The target is a lipoyl-binding domain-containing protein from Armatimonadota, and the sequence used here may be a single domain of it.

Target sequence: MKLYLNGSEIEAIPGSGDEVVAGTDRLIVRTPGGSFSALAVRDGDAILVSYQGHQYRLETRQPRAGAQGAAASGEYRAPMPGQIVDVLVAAGDSVSKGQKLIVLEAMKTQQPFNAPFDGTVITLNAVKGAQVKDGELLVVVEEV

The site lay mostly on beta strands. It included a stretch from Thr120 to Asn125, nonpolar side chains such as Ile122 and Val140, and the acidic end of the sequence at Glu142, Glu143 and Val144. Ser73, Glu75, Ala91 and Gly92 flanked these features.

The binder was an antibody Fv, numbered here sequentially along each chain.

Starting design: VH: QVQLQESGPGLVKPSQTLSLTCSFSGFLFNDLLLAIGWIRQPSGKGLEWLAYIYAFNNKIYNPSLKSRLTISKDTSKNQVSLKITSVTAADTAVYFCARRERRRIGYWGQGTLVTVSS VL: DIQMTQSTSSLSASVGDRVTITCRASQRIGKRLAWYQQKPGKAVKLLIYYASKLHSGVPSRFSGSGSGTDYTLTISSLQQEDFATYFCQQSYKFPETFGQGTKLEIK

This is the structural model for those sequences.
């Protein structure tokens, strides 16, 4: 089964000698090196995992890559450090596919981030004039 | 099992601030598309959405009430809170905590009655 | 804002009846419509989402249909536990809004 974590493909292959025991709401994994427990819940096309104090969202569908590639979830992150030079929407706004949401200036070029589909802006972290880091969450659009 | 439980004051005097708390369990509040929020129902009337809060602390308010509402979360306690300032009799209602995902409200609390009366 | 209208506030029916409850949106909502069941003292339950999709654990006698501005909830053979109030809700844009409700009463 192919899974995606933060847009990257991962492959879940059980180790030789591993044993999984399902409890009420958690899994216990026995290995030659010890026993571990994790919480896992299916949420539509995703699997939510809590393991060793860390939380993960595993997608079963490949997200789209690049600046044109908001993930299937409608998420845009800064592809490199830069400055937000324009914010054209607000949280809660309805948007149309291709509608410009924010403009990032990086390497002396302006890069528009457009709605990947018709939807609603549910997260807007971009602030005009703000510096952003590589990987910083900018906007999330929930597909309508 | 997903559970949402409201806690509120029962009775609030006019002009005071109404504070509500939702304690949730059975899921992680770390999905970008998942919101927890509040919906109210005055006696014998329809449902009115108030606010949603998302995992990255983003908040969306009903514009008709936005100036009086504050939603917040405490992730360490699995709690979401709502404050309504300057309450009047019109704020008397049953208040529901709700979990929204993928454009639907799949889980609701049982509701807590708040009465605004002198 | 999108106004949701349930023109019938109360409906009387008997066990075994086929019941239809209607909901109209003030503009097209692209099937972003859900139906909920409310009983006094109980948590509200989601029945139908995306106009016609049955929520997990909901009996198959419930069905939804519609498009554009006009939507319906149908109960194909009414059971004793189905006497409740039913609300439609649009999720097309914020603020998300509900119909006023249709109370289904025993005849």
């Amino acid at each position: 089964m192919k899974l995606y974590l933060n847009g990257s493909e991962i492959e879940a292959i059980p180790g030789s000698g591993d044993e999984v025991v399902a409890g009420t709401d958690r899994l216990i994994v026995r290995t030659p090196g010890g026993s571990f427990s994790a919480l896992a819940v299916r949420d539509g096309d995703a699997i939510l995992v809590s393991y060793q104090g860390h939380q993960y969202r595993l997608e079963t569908r490949q997200p789209r890559a690049g600046a044109q590639g908001a993930a299937a979830s409608g998420e845009y992150r800064a592809p490199m450090p830069g400055q937000i030079v324009d914010v054209l929407v607000a949280a809660g706004d309805s948007v149309s596919k291709g509608q410009k949401l924010i403009v990032l200036e990086a390497m002396k070029t302006q890069q528009p981030f457009n709605a990947p589909f018709d939807g609603t802006v549910i997260t807007l972290n971009a602030v005009k004039g703000a510096q952003v880091k590589d990987g910083e969450l900018l906007v999330v659009v929930e597909e309508v | 099992q997903v559970q949402l439980q409201e806690s509120g004051p029962g009775l609030v005097k006019p002009s005071q601030t109404l504070s509500l708390t939702c304690s949730f369990s059975g899921f992680l509040f770390n999905d970008l598309l998942l919101a927890i929020g509040w919906i109210r129902q005055p006696s014998g009337k329809g449902l009115e959405w108030l606010a949603y809060i998302y995992a990255f602390n983003n908040k969306i308010y009903n514009p008709s009430l936005k100036s009086r509402l504050t939603i917040s979360k405490d992730t360490s306690k699995n709690q979401v809170s709502l404050k309504i300032t300057s309450v009047t009799a019109a704020d008397t209602a049953v208040y529901f905590c709700a979990r929204r995902e993928r454009r639907r409200i799949g889980y609701w609390g049982q509701g807590t009655l708040v009465t605004v009366s002198s | 804002d999108i106004q949701m209208t349930q023109s019938t506030s109360s409906l009387s029916a008997s066990v075994g009846d086929r019941v239809t409850i209607t909901c109209r949106a003030s503009q097209r909502i692209g099937k972003r419509l859900a139906w909920y069941q409310q009983k006094p003292g109980k948590a509200v339950k989601l029945l139908i989402y995306y106009a016609s999709k049955l929520h997990s654990g909901v009996p198959s006698r419930f069905s939804g249909s519609g498009s554009g501005t006009d939507y319906t909830l149908t109960i194909s053979s009414l059971q004793q536990e189905d006497f409740a109030t039913y609300f439609c809700q649009q999720s097309y844009k914020f603020p998300e809004t509900f119909g006023q409700g249709t109370k289904l009463e025993i005849k």

All structures and outcomes below were predicted by computation, and none has been checked by experiment. Each trial mutated the current lead, meaning the best design up to that point, and was judged against it.

The first trial built heavy-chain E101R from the starting design, and the variant was predicted to be neither stronger nor weaker. This CDR-H3 position made no lasting contact with the target as glutamate or as arginine. Swapping a negative charge for a positive one can look attractive against an acidic site, but here the new charge apparently had no partner. The mutation was not kept.

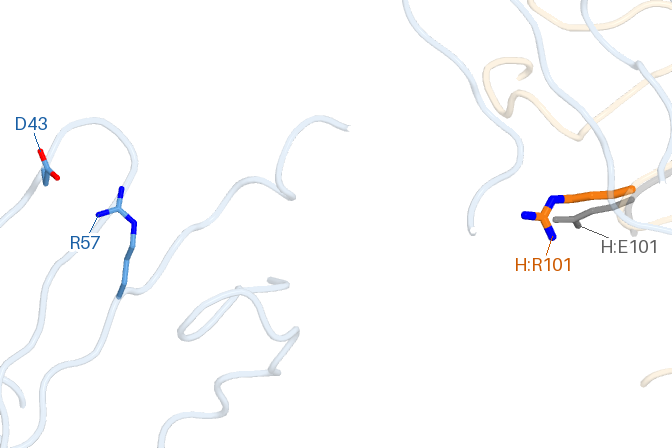
Heavy-chain E101R, with the old side chain in gray, the new one in orange, and target Asp43 and Arg57 in blue. Each close-up shows one of several predicted models, with close polar atoms joined by dashes; the text counts only contacts that most of the models share.

Against the current lead, heavy-chain L32F was predicted to give a far poorer binder. Leu32, in CDR-H1, rested against target Glu75. Phenylalanine kept that contact and also reached Ser73 and Val140, but elsewhere heavy-chain Asn58 lost its hydrogen bond to target Asn125. The bulky ring may have shifted the way the antibody sat, so that touching more of the target did not mean fitting it better. Leucine stayed.

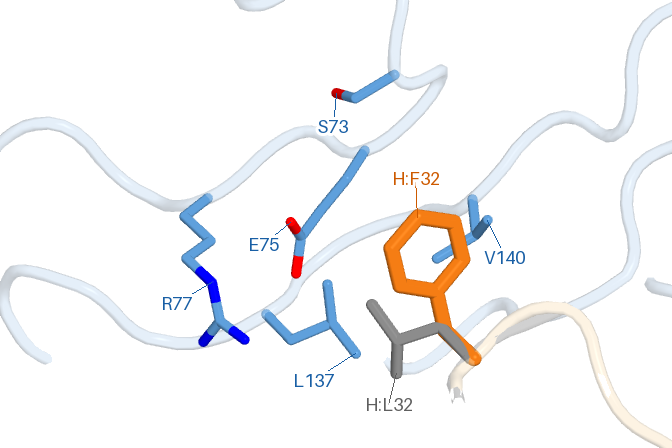
Heavy-chain L32F beside target Ser73, Glu75, Leu137 and Val140.

As for heavy-chain R103Y/light-chain Y92V, the antibody ended up binding far worse in the prediction. Arg103, in CDR-H3, had formed a salt bridge with target Glu142, hydrogen-bonded to Thr120 and to the backbone of Glu142 and Glu143, and lain against Glu142 and Val144. Tyr92, in CDR-L3, had also leaned on Val144. The variant could not be placed reliably on the target, so its contacts were unknown. Losing the arginine's network was a plausible cause, but the two mutations could not be judged separately, and both were dropped.

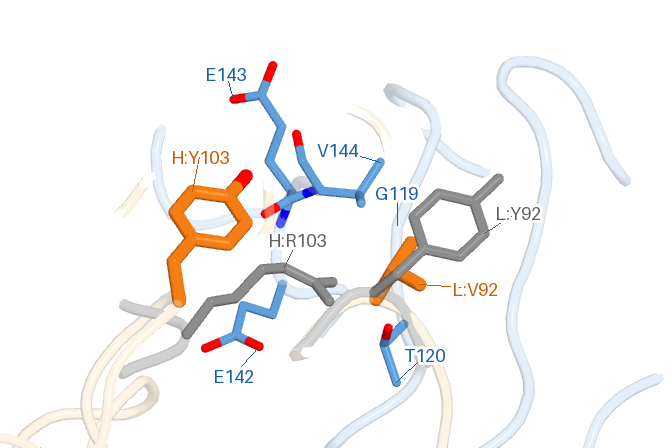
Heavy-chain R103Y/light-chain Y92V overlaid on the earlier design's pose, with target Thr120, Glu142, Glu143 and Val144.

The next trial introduced heavy-chain L33Y, and this variant was modelled as the stronger binder. Leu33, in CDR-H1, had only grazed target Ser73, Ile122, Val140 and Glu142. Tyrosine settled against the last three and made a hydrogen bond to the backbone of Ser73. Its ring probably filled space that leucine left open, while its hydroxyl suited the polar rim of that patch. The gain came even though light-chain Lys93 lost its contact with target Ser94, and the variant became the current lead.

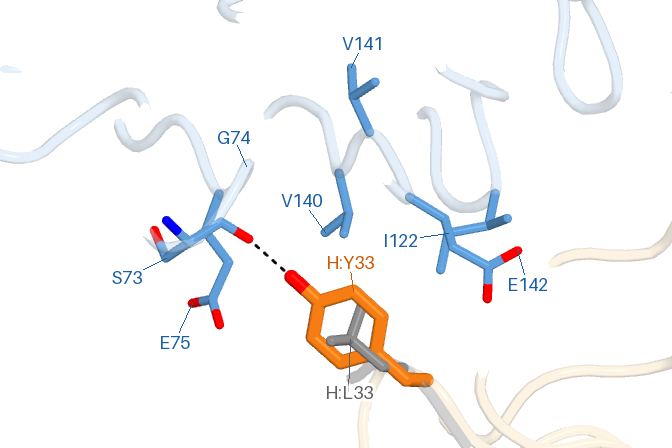
Heavy-chain L33Y among target Ser73, Ile122, Val140 and Glu142.

Compared with that new lead, heavy-chain K59Y was predicted to leave binding essentially unchanged. Lysine and tyrosine at this CDR-H2 position both just brushed target Ala91. An aromatic ring evidently offered little where it had almost no surface to cover, and Lys59 was retained.

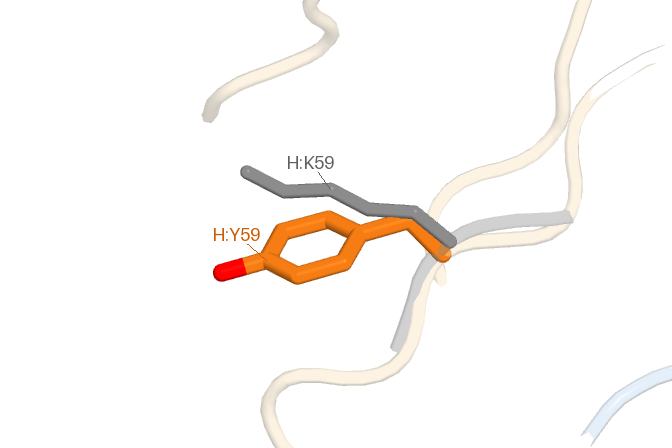
Heavy-chain K59Y, with no target residue close enough to be drawn.

With light-chain Y92N, the antibody was expected to bind worse. The CDR-L3 tyrosine had lain against target Val144, whereas asparagine made only glancing contact with Ser94, Thr120 and Val144. A short, polar amide was probably a poor substitute for a broad ring next to valine's nonpolar side chain. The current lead kept Tyr92.

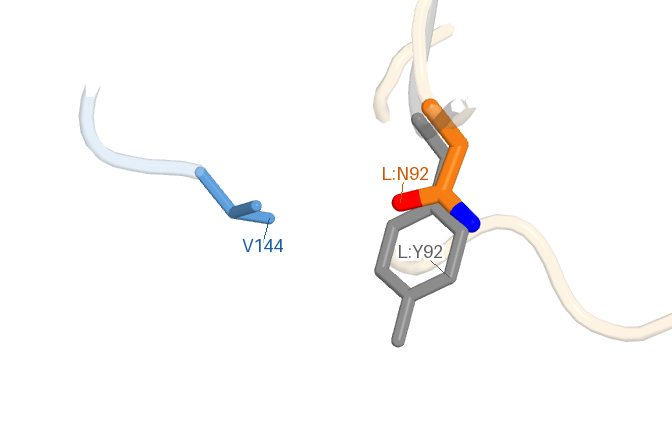
Light-chain Y92N next to target Val144.

The light-chain F94H variant was built from the same lead and was computed to be much the weaker binder. Phe94, also in CDR-L3, covered target Gly92 and Thr120, and histidine held on to Gly92 alone. Glycine has no side chain, so it leaves backbone open for a flat ring to lie on, and threonine offers a methyl group. The smaller, more polar imidazole seemed unable to span both, and the mutation was discarded.

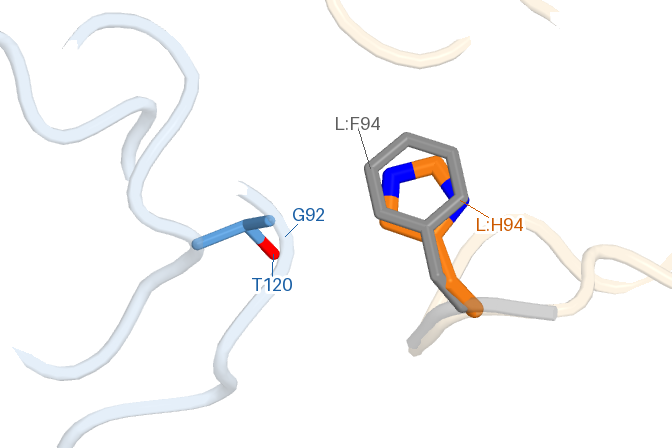
Light-chain F94H with target Gly92 and Thr120.

Set against the current lead, heavy-chain N58S was predicted to make a better binder. Asn58, in CDR-H2, had touched target Thr123 and hydrogen-bonded to both Asn125 and the backbone of Leu124. Serine gave up the Asn125 bond but preserved the other interactions, and nearby heavy-chain Ile60 gained a contact with target Ala91. The shorter side chain may have let the loop sit closer while still reaching the target's backbone. This also suggested that the lost Asn125 bond did not by itself explain the L32F result. N58S was carried forward with L33Y.

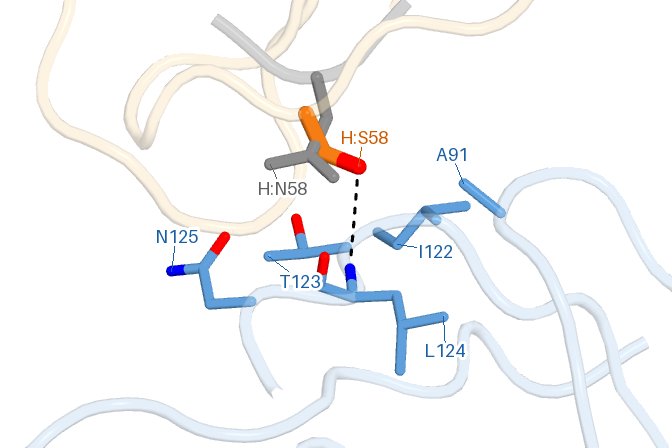
Heavy-chain N58S near target Ala91, Thr123, Leu124 and Asn125.

In the case of heavy-chain R102K, predicted binding ended up about where it had been. Both arginine and lysine at this CDR-H3 position only skimmed target Glu142. The exchange preserved the positive charge and had no close interaction to disturb, which probably explained the lack of effect. Arg102 remained.

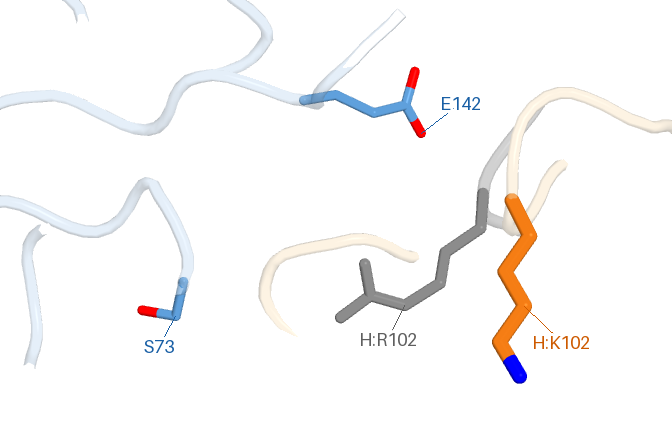
Heavy-chain R102K with target Ser73 and Glu142.

One position along, the heavy-chain R103K variant was modelled as weaker than the current lead. Lysine still lay against target Glu142 and Val144, but the salt bridge disappeared, as did the hydrogen bonds to Thr120 and the target's backbone. Arginine's flat guanidinium group can donate hydrogen bonds to several separated acceptors at once, an arrangement that lysine's single amino group apparently could not reproduce. Keeping the charge was not enough, and the mutation was rejected.

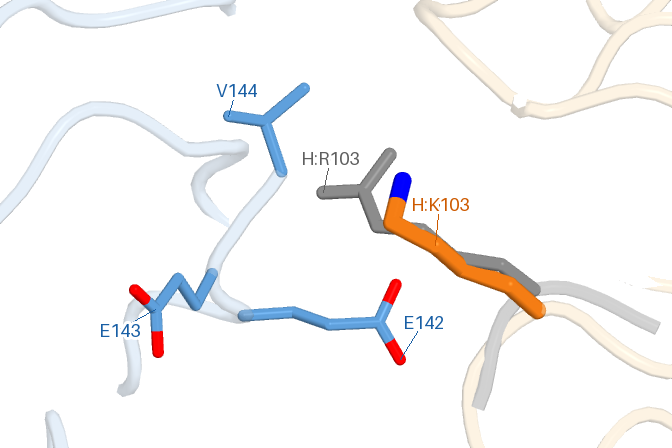
Heavy-chain R103K, with the earlier binder overlaid on the new pose, beside target Glu142, Glu143 and Val144.

Relative to the current lead, heavy-chain R103H/light-chain R32I was predicted to leave binding about the same. Histidine lacked arginine's salt bridge and its bond to target Thr120, but it touched Glu142 and hydrogen-bonded to that residue and to the Glu143 backbone. In CDR-L1, isoleucine kept Arg32's contact with target Val144 while losing the hydrogen bond to its backbone. Histidine may have preserved enough of the polar network, or isoleucine may have offset a loss, and this trial could not tell which. Neither mutation was adopted.

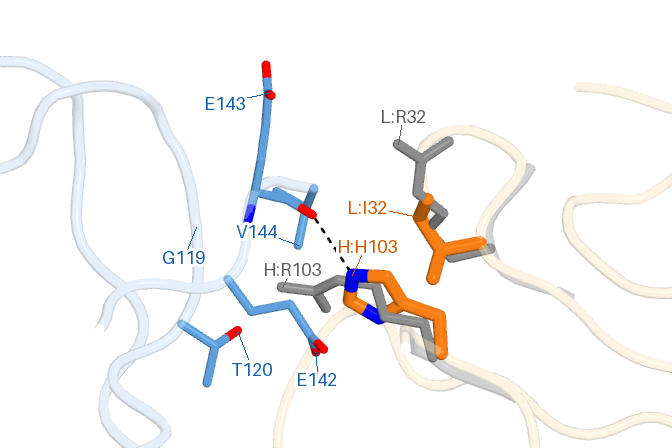
Heavy-chain R103H/light-chain R32I with target Thr120, Glu142, Glu143 and Val144.

As for heavy-chain S58R/light-chain Y92R, the computed binding was far worse. The pair replaced the serine that met target Thr123 and the Leu124 backbone, along with the tyrosine beside Val144. No dependable binding arrangement emerged, so the arginines' contacts could not be read. A long, charged side chain might have crowded the first site or suited the nonpolar second one poorly, but neither could be singled out. The current lead stood.

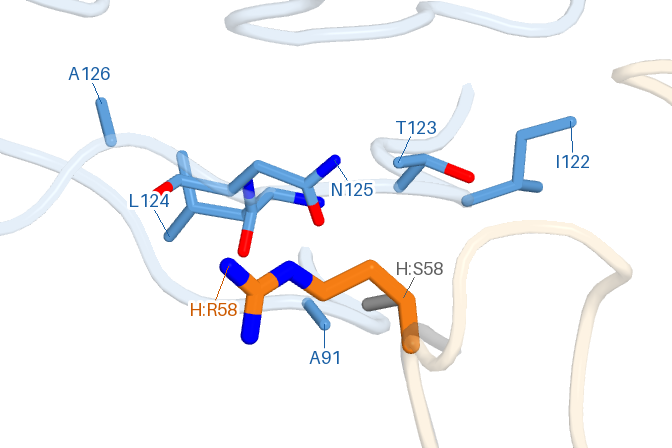
Heavy-chain S58R overlaid on the earlier design's pose, near target Thr123, Leu124 and Asn125.

Another trial combined heavy-chain F56A/light-chain R32Q, and the variant was predicted to be the stronger binder. In CDR-H2, Phe56 had rested on target Leu137, whereas alanine met Thr123. In CDR-L1, glutamine stayed against target Val144 without arginine's hydrogen bond to the backbone. Removing the large ring may have eased the fit of CDR-H2, but the contacts did not clearly explain the gain, and neither mutation was tested alone. Both joined L33Y and N58S in the current lead.

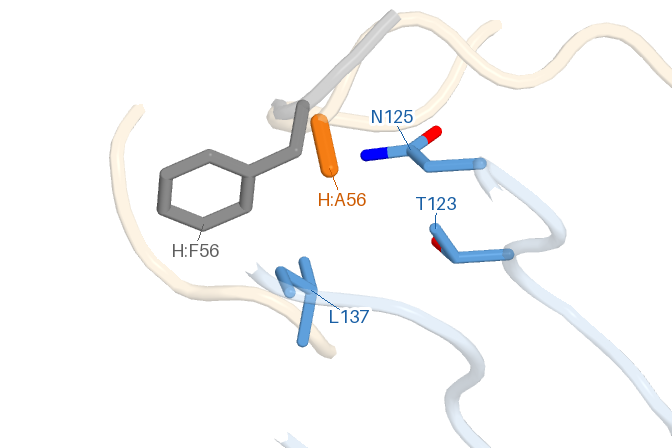
Heavy-chain F56A among target Thr123, Asn125 and Leu137.

Tried against this updated lead, heavy-chain R103K was again predicted to give a poorer binder. As before, lysine stayed in contact with target Glu142 and Val144 but formed neither the salt bridge nor the hydrogen bonds. Seeing the same loss in a different background strengthened the inference that these directed polar interactions mattered. Arginine was kept.

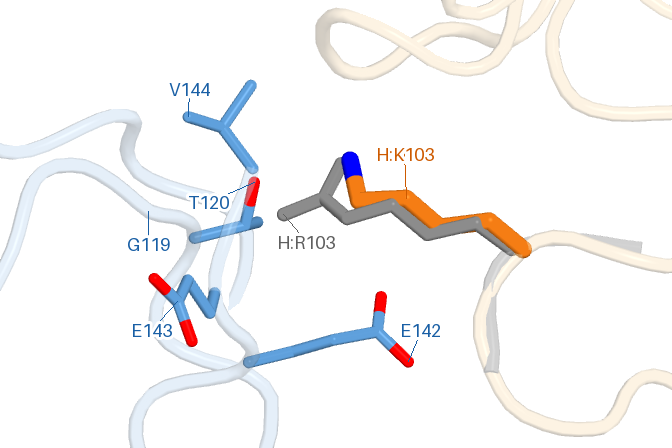
Heavy-chain R103K with target Thr120, Glu142, Glu143 and Val144.

With heavy-chain R100A, the antibody ended up binding worse in the model. Arg100 reached from CDR-H3 to form its own salt bridge with target Glu142, and alanine had no persistent contact with the target. That charge pair therefore seemed to contribute even with heavy-chain Arg103 available to the same glutamate. The mutation was set aside.

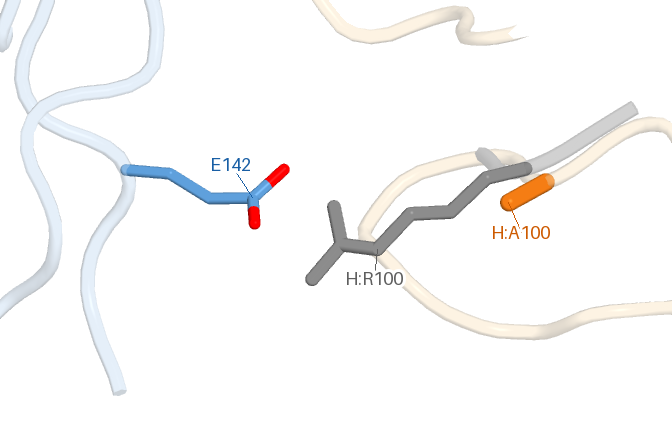
Heavy-chain R100A and target Glu142.

The light-chain Q32S variant was expected to bind neither more strongly nor more weakly than the current lead. Glutamine sat against target Val144, while the shorter serine scarcely reached it. This CDR-L1 contact apparently added little, unlike that of light-chain Tyr92 with the same valine. Gln32 stayed in place.

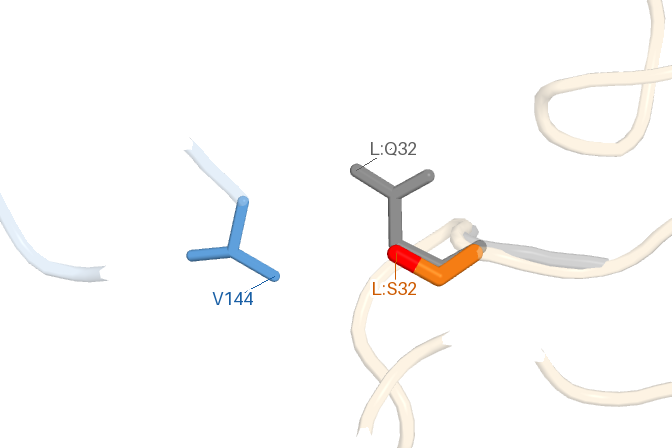
Light-chain Q32S beside target Val144.

The best design overall carried heavy-chain L33Y/F56A/N58S and light-chain R32Q. It was predicted to bind far better than the starting design, and its interface was modelled with confidence.

Final design: VH: QVQLQESGPGLVKPSQTLSLTCSFSGFLFNDLYLAIGWIRQPSGKGLEWLAYIYAANSKIYNPSLKSRLTISKDTSKNQVSLKITSVTAADTAVYFCARRERRRIGYWGQGTLVTVSS VL: DIQMTQSTSSLSASVGDRVTITCRASQRIGKQLAWYQQKPGKAVKLLIYYASKLHSGVPSRFSGSGSGTDYTLTISSLQQEDFATYFCQQSYKFPETFGQGTKLEIK

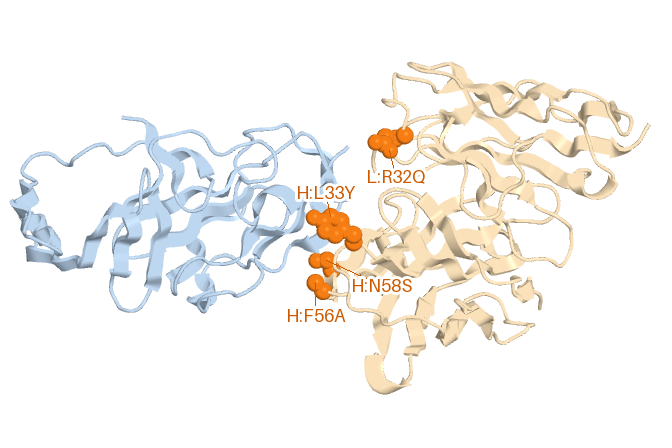
The whole final complex, with the target in pale blue, the antibody in pale orange, and side chains that differ from the start as orange spheres.

Taken together, the predictions favored a binder that met the target's acidic end with well-placed polar groups. Heavy-chain Arg100 and Arg103 both paired with target Glu142, and Arg103 added hydrogen bonds to Thr120 and the backbone. Histidine at heavy-chain position 103 was tolerated in the one combination tried. Aromatic rings were favored at heavy-chain Tyr33 over target Ile122 and Val140, at light-chain Tyr92 against Val144, and at light-chain Phe94 across Gly92 and Thr120. Beside target Thr123 and Leu124, the preference was for a small hydrogen-bonding residue at heavy-chain position 58. Alanine at heavy-chain position 56 was favored as part of a pair with light-chain Gln32.

The predictions argued against phenylalanine at heavy-chain position 32, alanine at 100 and lysine at 103, against smaller polar replacements for the CDR-L3 rings, and against placing arginines together at heavy-chain 58 and light-chain 92. They showed no benefit from the mutations tried at heavy-chain positions 59, 101 and 102, where the side chains hardly met the target.